The target is Centromere protein V from Thoracicalcarea.

Target sequence: MRLRIVLRLDAEGKRKHKGGCDCGQVRYEVIAPTQVTAIECSCESCSKRQARYFPVPADQFRLVQGHGHLSTFGAGTARHSFCSTCGVQSFFIPAGGDNDVVGVMPHCLDPGTMKKVKTERRDASKSPPPSRAR

Starting antibody Fv, numbered sequentially along each chain: VH: EVKLHQSGAELVNPGASVKISCKAPGYIPTSSNFEWVKQRPGHGLEWIGEIFTRYGKKNYNEKFKDKATFTADTSSNTAYMQLSSLTSDDSAVYYCAKYDYDYWGQGTTVTVSS VL: DIELTQSPSSMYASLGERVTITCKASQDINEFINWFQQKPGKSPKTLIYHADLLDDGVPSRFSGSGSGQDYSLIISSLEFEDMGIYYCLQNYDVPYTFGGGTKLELK

This is the structural model for those sequences.
Amino acid sequence: MRLRIVLRLDAEGKRKHKGGCDCGQVRYEVIAPTQVTAIECSCESCSKRQARYFPVPADQFRLVQGHGHLSTFGAGTARHSFCSTCGVQSFFIPAGGDNDVVGVMPHCLDPGTMKKVKTERRDASKSPPPSRAR
Amino acid sequence: EVKLHQSGAELVNPGASVKISCKAPGYIPTSSNFEWVKQRPGHGLEWIGEIFTRYGKKNYNEKFKDKATFTADTSSNTAYMQLSSLTSDDSAVYYCAKYDYDYWGQGTTVTVSS
Amino acid sequence: DIELTQSPSSMYASLGERVTITCKASQDINEFINWFQQKPGKSPKTLIYHADLLDDGVPSRFSGSGSGQDYSLIISSLEFEDMGIYYCLQNYDVPYTFGGGTKLELK
Repeated sequence: MRLRIVLRLDAEGKRKHKGGCDCGQVRYEVIAPTQVTAIECSCESCSKRQARYFPVPADQFRLVQGHGHLSTFGAGTARHSFCSTCGVQSFFIPAGGDNDVVGVMPHCLDPGTMKKVKTERRDASKSPPPSRAR
Repeated sequence: EVKLHQSGAELVNPGASVKISCKAPGYIPTSSNFEWVKQRPGHGLEWIGEIFTRYGKKNYNEKFKDKATFTADTSSNTAYMQLSSLTSDDSAVYYCAKYDYDYWGQGTTVTVSS
Repeated sequence: DIELTQSPSSMYASLGERVTITCKASQDINEFINWFQQKPGKSPKTLIYHADLLDDGVPSRFSGSGSGQDYSLIISSLEFEDMGIYYCLQNYDVPYTFGGGTKLELK
């Protein structure tokens, strides 16, 4: 059973989740709880992407496939990545961080490991906090 | 133990073609790729290529570009590799793999009579 | 194409011994490397992916390390069932390529 390593991480309330884009070229792993709070910002840019994500520390995220199949762009301090074949943004680097945080899209995780996603809506008129890793 | 299921061994004449199938169980995500690997006795492992079944994206090793052709049936989670214009150099065990190499097929032995 | 130079091509080791197998890439592959074990007559089995991540169900005596062009597979204390052939594979860029293999035999 492959779950023994993940079960040891359960002592900290975390386990391994796998995810990626729709076509399968971009694949990653993230160490995170089985219940997370996702952030949904109402600003125009986030609305156009339907961005709903939860932050993780960068050392709990590993891109395991698809390095050469990502397209990226940035504006300000945010860096957006998407699969160059299917267009799916399955993760990104949120604005206001120092690149030690990765935003993970919970709808891009493979089924079976994430148990609950609670959504926290953020009003764009209030400006988001500088860091979303917490 | 559940693995990918490959079609049976093939004994064929030079110049013929064969088509190897590789079926994944339904619990393996269809959004993952199928990988194809060749192993000749004494030659180790060679990557032939891969197919990403949802969008039909294929990546071939240039060495096999004129030898191998990938197709897939997403509804049955099955990939196919056709090998054409067979020679004795094509005699090998052919493996498929899926889901970041977590699952391997049992191998399909192709023997080209000379 | 990215070449992987795997060393040694074969080796003998005693039970309990620490074993190290190396794989050198012809360019920086940014830790996109996997390690496999193959026993006679069997399919390959994944041990390590992305340089140092242990696949599920693989004994903790196996580990991976490295960065840039230089990578290693380590067996901290050799057991009898560890005999077989080991391969590295880079999945940084297509075509993906395997190392030449290392045959590990009991001394």

All structures and binding changes here were computed, and none was confirmed by measurement.

## Mutant 1: heavy-chain R54Y + light-chain D56W

After heavy-chain R54Y + light-chain D56W, the binder was predicted to bind far more loosely than the starting design, which remained the template. R54 in CDR-H2 had formed a salt bridge with target D22, and D56 in CDR-L2 another with target K16. Neutral aromatics cannot replace those charge pairs, a plausible cause, but the mutant's pose was unreliable and neither edit was tested alone.

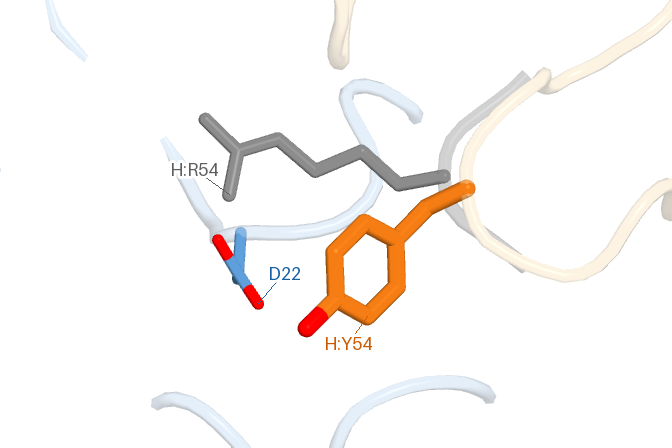
Heavy-chain R54Y near target D22, overlaid on the earlier pose, with the old side chain gray, the new one orange and the target blue. Dashes in these pictures mark polar contacts in a single prediction; the text follows the consensus of the predictions, so the two can differ.

## Mutant 2: heavy-chain N59K

The sequence containing heavy-chain N59K was predicted to bind more loosely and was dropped. N59 in CDR-H2 had only grazed target Q25 and H69. A long, charged lysine may fit poorly there, but no trustworthy pose emerged to explain the loss.

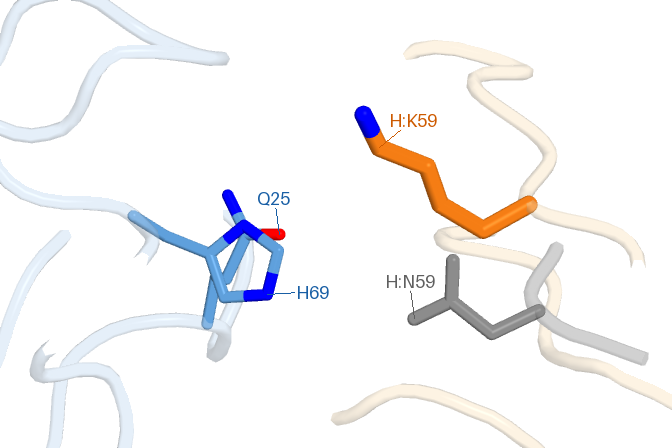
Heavy-chain N59K with target Q25 and H69.

## Mutant 3: heavy-chain F52Y

The way I read the prediction, heavy-chain F52Y was a non-event for binding, so F52 stayed. Both rings at this CDR-H2 position rested against target G24 and Q25. Tyrosine added a hydrogen bond to target Q65, perhaps repaying only the cost of taking its hydroxyl out of water.

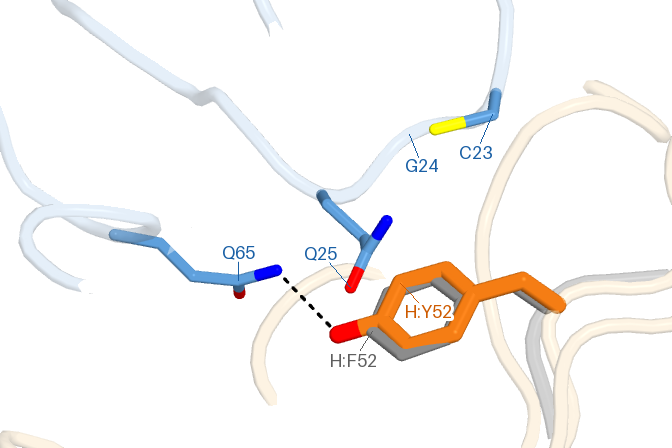
Heavy-chain F52Y with target C23, G24, Q25 and Q65.

## Mutant 4: heavy-chain Y101R + light-chain F32M

Heavy-chain Y101R + light-chain F32M yielded a binder predicted to grip more firmly, and it became the template. Y101 in CDR-H3 had made no lasting contact, whereas arginine hydrogen-bonded to target Q65. In CDR-L1, methionine kept phenylalanine's contacts with target V64, Q65 and H67 but lost L63.

Heavy-chain D100 and light-chain N91 also engaged target Q65, and heavy-chain N59 bonded to target Q25, while heavy-chain Y99 and D102 let go of target K18. The richer network around Q65 may explain the gain, though this mutant could not separate the edits.

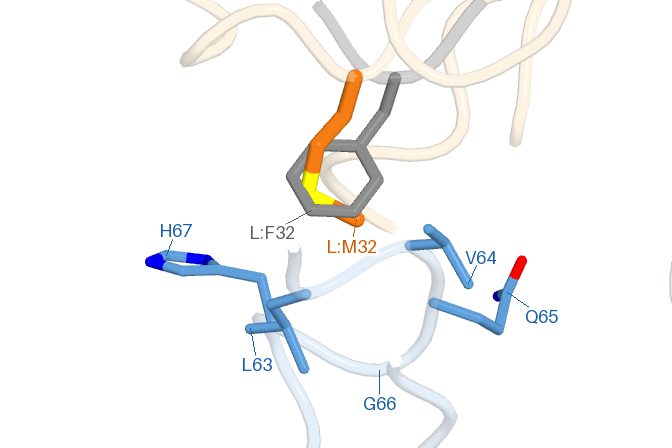
Light-chain F32M with target L63, V64, Q65, G66 and H67.

## Mutant 5: heavy-chain F52V

Given heavy-chain F52V, predicted binding stayed level, and the template was kept. The smaller valine touched target C23 and Q25 instead of G24 and Q25, and the pose shifted. Heavy-chain E50 gained hydrogen bonds to target Q25 and H69, possibly offsetting losses such as heavy-chain N59's bond to Q25.

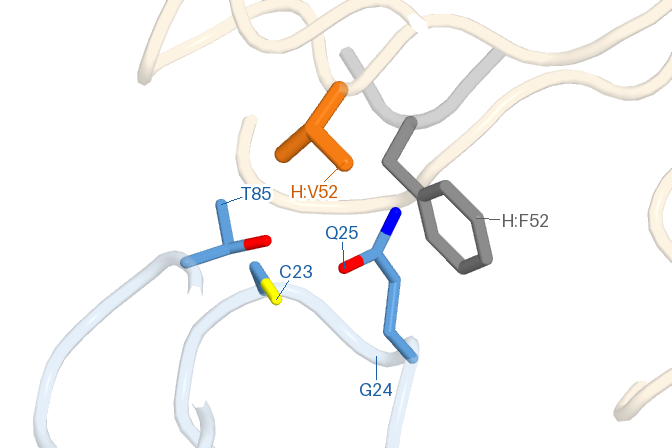
Heavy-chain F52V with target C23, G24, Q25 and T85.

## Mutant 6: light-chain Y49F + Y92I

After light-chain Y49F + Y92I, the binder was predicted to bind more loosely, so both edits were discarded. Y49, a framework residue, had hydrogen-bonded to target K16 and E29 and lain against E29 and V64. Lacking the hydroxyl, phenylalanine kept only V64. In CDR-L3, I92 touched target H67 as tyrosine had.

I suspect the missing hydroxyl, although it was not tested alone. Salt bridges gained from heavy-chain D100 to target R27 and from light-chain D56 to target K16 apparently did not compensate.

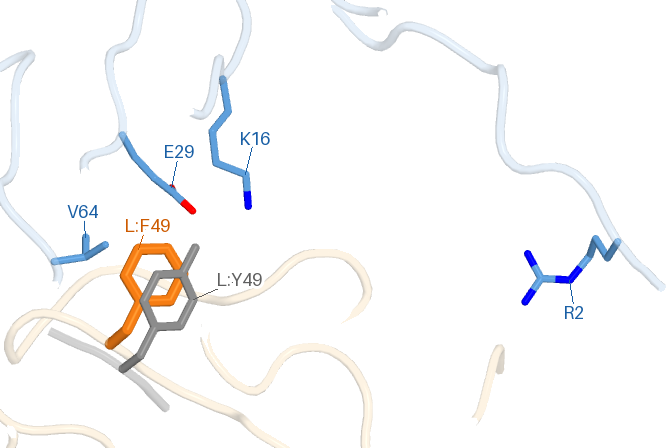
Light-chain Y49F with target R2, K16, E29 and V64.

## Mutant 7: light-chain H50Q

The sequence containing light-chain H50Q was predicted to bind much more loosely and was set aside. H50 in CDR-L2 had hydrogen-bonded to target R62 and the L63 backbone while resting against R62 and V64. Glutamine merely touched R62. Heavy-chain R101 also lost its bond to target Q65 and sat near the like charges of target K18 and R27. The rigid imidazole probably presents its polar atoms in a geometry that a flexible amide cannot hold.

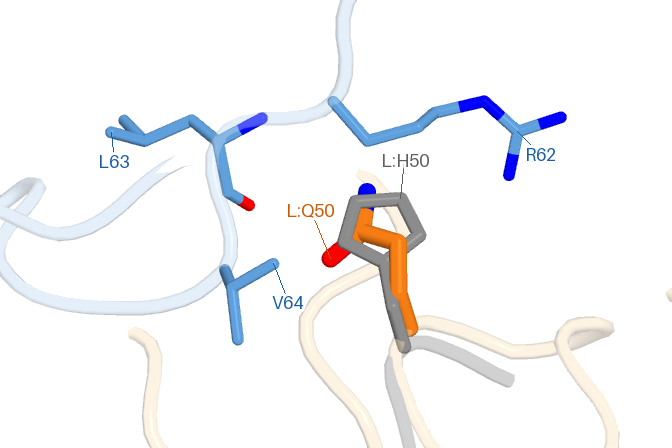
Light-chain H50Q with target R62, L63 and V64.

## Mutant 8: heavy-chain S31P + light-chain Y49I

As I read the prediction, heavy-chain S31P + light-chain Y49I was a loss for binding, and the template stood. In CDR-H1, serine and proline both just skimmed the target around C23. I49 kept target V64 but gave up the hydrogen bonds to K16 and E29, and several contacts with target Q65 vanished. This echoed Y49F and again pointed to the hydroxyl, though proline may have contributed.

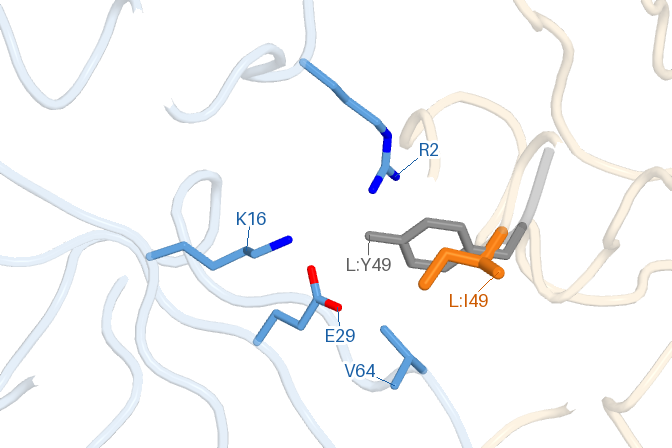
Light-chain Y49I with target R2, K16, E29 and V64.

## Mutant 9: heavy-chain R54K

Heavy-chain R54K yielded a binder expected to grip more firmly than the template, which it replaced. Lysine kept the salt bridge and close contact with target D22 while losing arginine's hydrogen bond to that residue's backbone. The contacts do not explain the gain, although the smaller charged group may fit more easily.

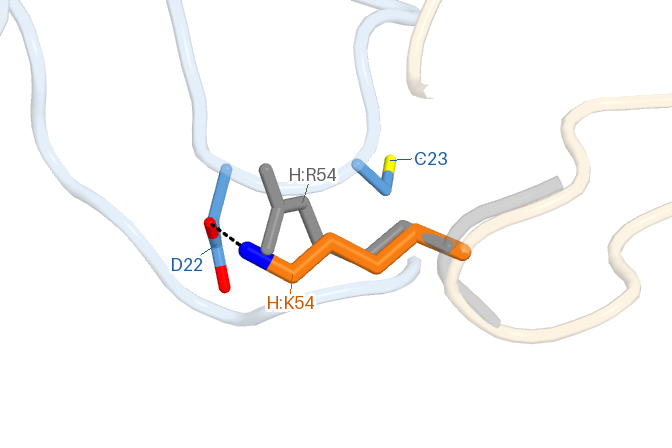
Heavy-chain R54K with target D22 and C23.

## Mutant 10: heavy-chain D100L

With heavy-chain D100L, predicted binding rose, and the edit was carried forward. D100 in CDR-H3 had leaned on target Q65, whereas leucine made no persistent contact. Nearby, heavy-chain Y99 gained a hydrogen bond to the target G24 backbone and contact with R27, and heavy-chain S32 bonded to the target C23 backbone. Heavy-chain R101 lost its bond to Q65.

The benefit therefore looked indirect. Removing a charge at the interface may have let the neighbouring loops settle better.

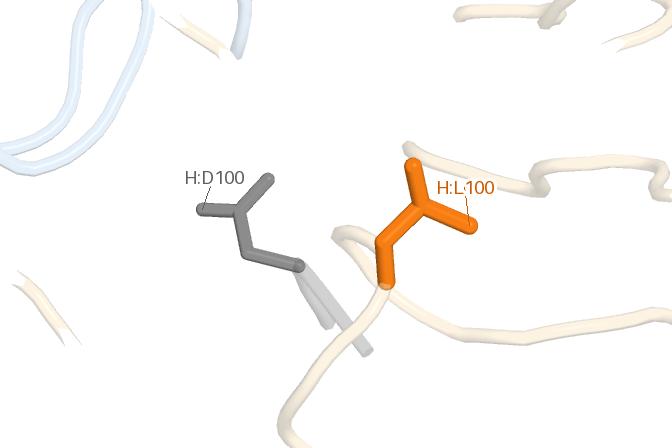
Heavy-chain D100L, with the old binder overlaid on the new pose and no target residue close enough to draw.

## Mutant 11: light-chain M32F

After light-chain M32F, the binder was expected to bind as before, and M32 was retained. Methionine had by now covered target L63, V64, Q65 and H67. Phenylalanine covered all but Q65, and light-chain Y92 lost its hydrogen bond to H67. Either hydrophobic residue seemed adequate, hinting that Y101R drove the gain in mutant 4, although the background had since changed.

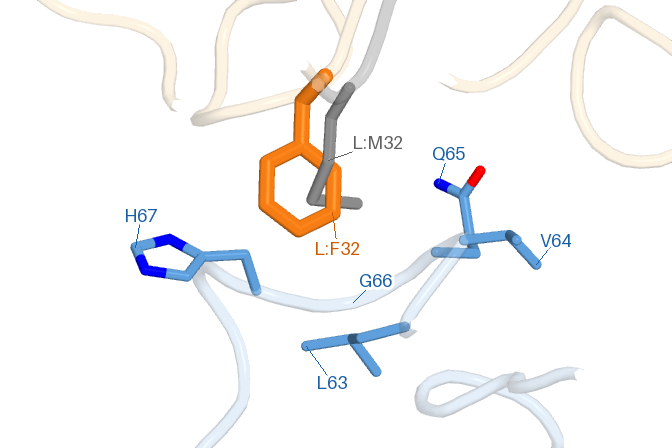
Light-chain M32F with target L63, V64, Q65, G66 and H67.

## Mutant 12: light-chain V94I

The sequence containing light-chain V94I was predicted to bind about as tightly and was not adopted. The extra carbon in CDR-L3 turned a glancing touch on target H69 into firmer contact, probably too small an addition to matter.

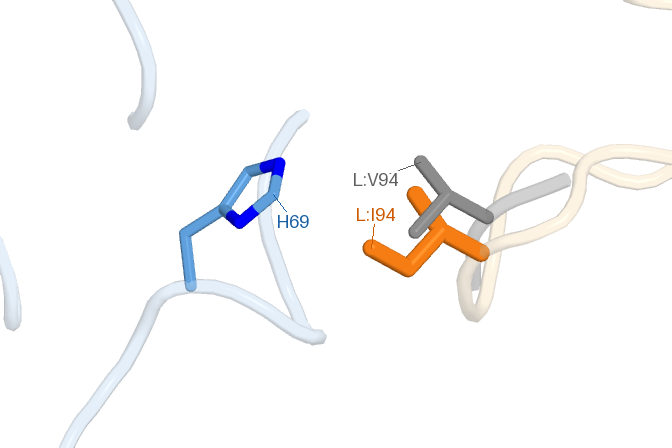
Light-chain V94I with target H69.

## Mutant 13: heavy-chain Y99N + light-chain N91H

Going by the prediction, heavy-chain Y99N + light-chain N91H was a loss for binding, leaving the template unchanged. Y99 in CDR-H3 had bonded to the target G24 backbone and lain across G24, R27 and Q65, but the shorter asparagine scarcely reached Q65. In CDR-L3, H91 kept asparagine's hydrogen bond to the target V64 backbone and lost the one to Q65. Light-chain M32 also lost V64 and Q65. Either edit could have been responsible.

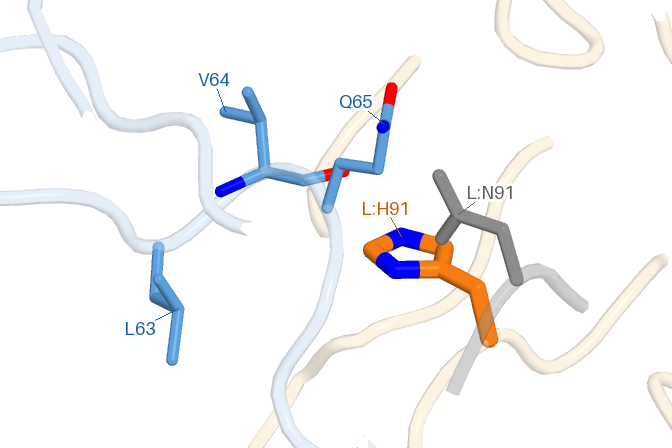
Light-chain N91H with target L63, V64 and Q65.

## Mutant 14: heavy-chain R101F

Heavy-chain R101F yielded a binder predicted to grip less firmly, so R101 stayed. In this template, arginine formed a salt bridge with target E29 despite the nearby positive charges of K16 and K18. Phenylalanine, like the original tyrosine, found no stable partner, and the backbone bonds gained with D100L disappeared. Arginine's polar reach seemed to outweigh the repulsion.

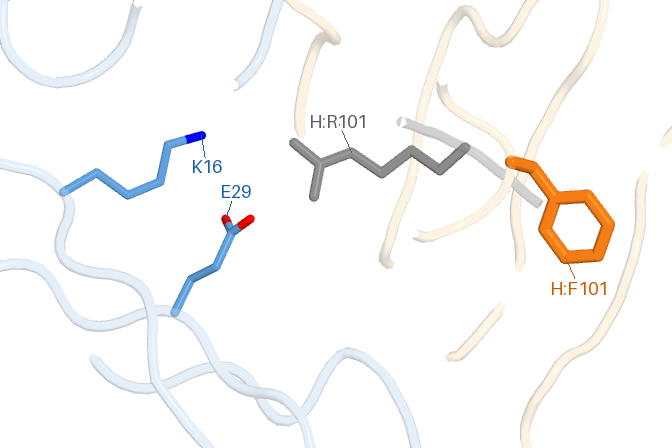
Heavy-chain R101F with target K16 and E29.

## Mutant 15: heavy-chain F52M

Given heavy-chain F52M, computed binding stayed level, and the edit was not kept. Methionine held target Q25 but not G24, and light-chain N91 and Y96 lost their hydrogen bonds to target Q65. With tyrosine and valine also tolerated, this position seemed to need only some nonpolar surface against Q25.

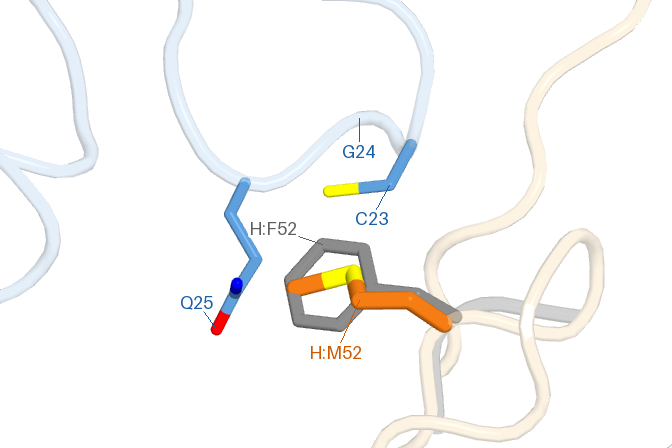
Heavy-chain F52M with target C23, G24 and Q25.

## Mutant 16: heavy-chain Y55D + light-chain N91R

After heavy-chain Y55D + light-chain N91R, the binder was predicted to bind far more loosely, and the template was retained. Y55 in CDR-H2 had hydrogen-bonded to target D22 and covered D22, C23 and C86. Aspartate only brushed C23 and T85, and brought a negative charge toward an acidic site. R91 kept the bond to target Q65 but lost the V64 backbone. Both changes plausibly hurt, in unknown proportions.

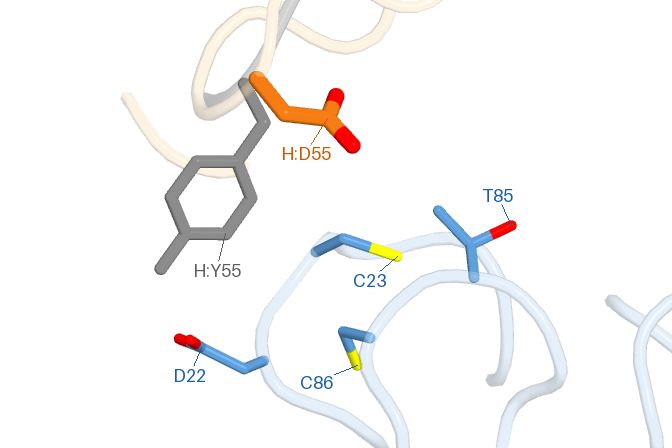
Heavy-chain Y55D with target D22, C23, T85 and C86.

## Mutant 17: light-chain M32E

The sequence containing light-chain M32E was predicted to bind much more loosely and was dropped. Glutamate still touched target Q65 and H67 and added hydrogen bonds to the G66 and H67 backbone, but it left the hydrophobic L63 and V64. Light-chain N91 and Y92 lost their bonds to target Q65 and H67, respectively. The new bonds probably could not pay for burying a charge where methionine or phenylalanine had fitted.

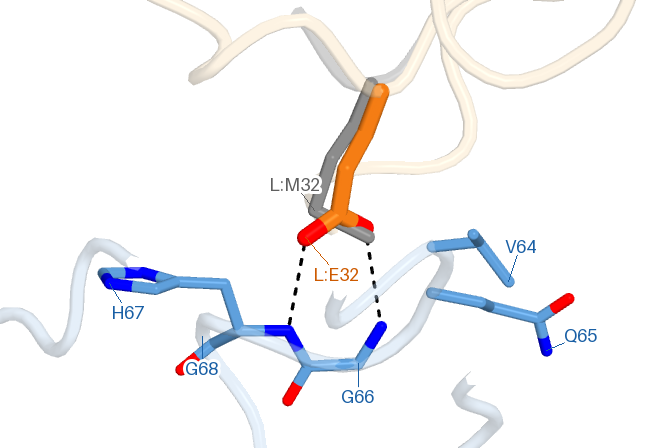
Light-chain M32E with target V64, Q65, G66, H67 and G68, the old binder overlaid on the new pose.

## What this target wants

The best design was mutant 10, carrying heavy-chain R54K + D100L + Y101R and light-chain F32M. It had a confidently modelled interface and was predicted to bind far better than the start.

Final sequence: VH: EVKLHQSGAELVNPGASVKISCKAPGYIPTSSNFEWVKQRPGHGLEWIGEIFTKYGKKNYNEKFKDKATFTADTSSNTAYMQLSSLTSDDSAVYYCAKYLRDYWGQGTTVTVSS VL: DIELTQSPSSMYASLGERVTITCKASQDINEMINWFQQKPGKSPKTLIYHADLLDDGVPSRFSGSGSGQDYSLIISSLEFEDMGIYYCLQNYDVPYTFGGGTKLELK

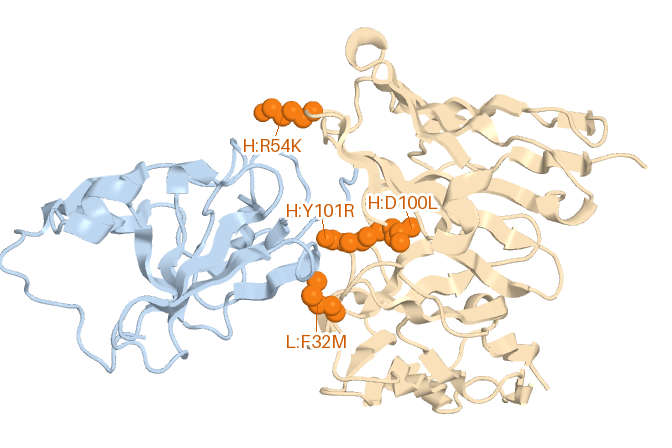
The final complex, with the target pale blue, the binder pale orange and the changed side chains as orange spheres.

Along target R62 to H67, the predictions favored light-chain H50 and a hydrophobic residue at light-chain 32, with N91 bonding to target V64 and Q65. At target K16 and E29, they favored light-chain Y49 with its hydroxyl and heavy-chain R101.

Around target D22 to G24, they favored a positive heavy-chain 54, lysine over arginine, supported by heavy-chain Y55 and Y99. Leucine was preferred to aspartate at heavy-chain 100, while heavy-chain 52 and light-chain 94 tolerated the substitutions tried. The evidence for Y49, Y55, N91 and Y99 came only from paired edits.

The predictions argued against glutamate at light-chain 32, glutamine at light-chain 50, lysine at heavy-chain 59, and trading salt bridges for aromatic bulk. An added hydrogen bond or contact was not by itself enough to improve predicted binding.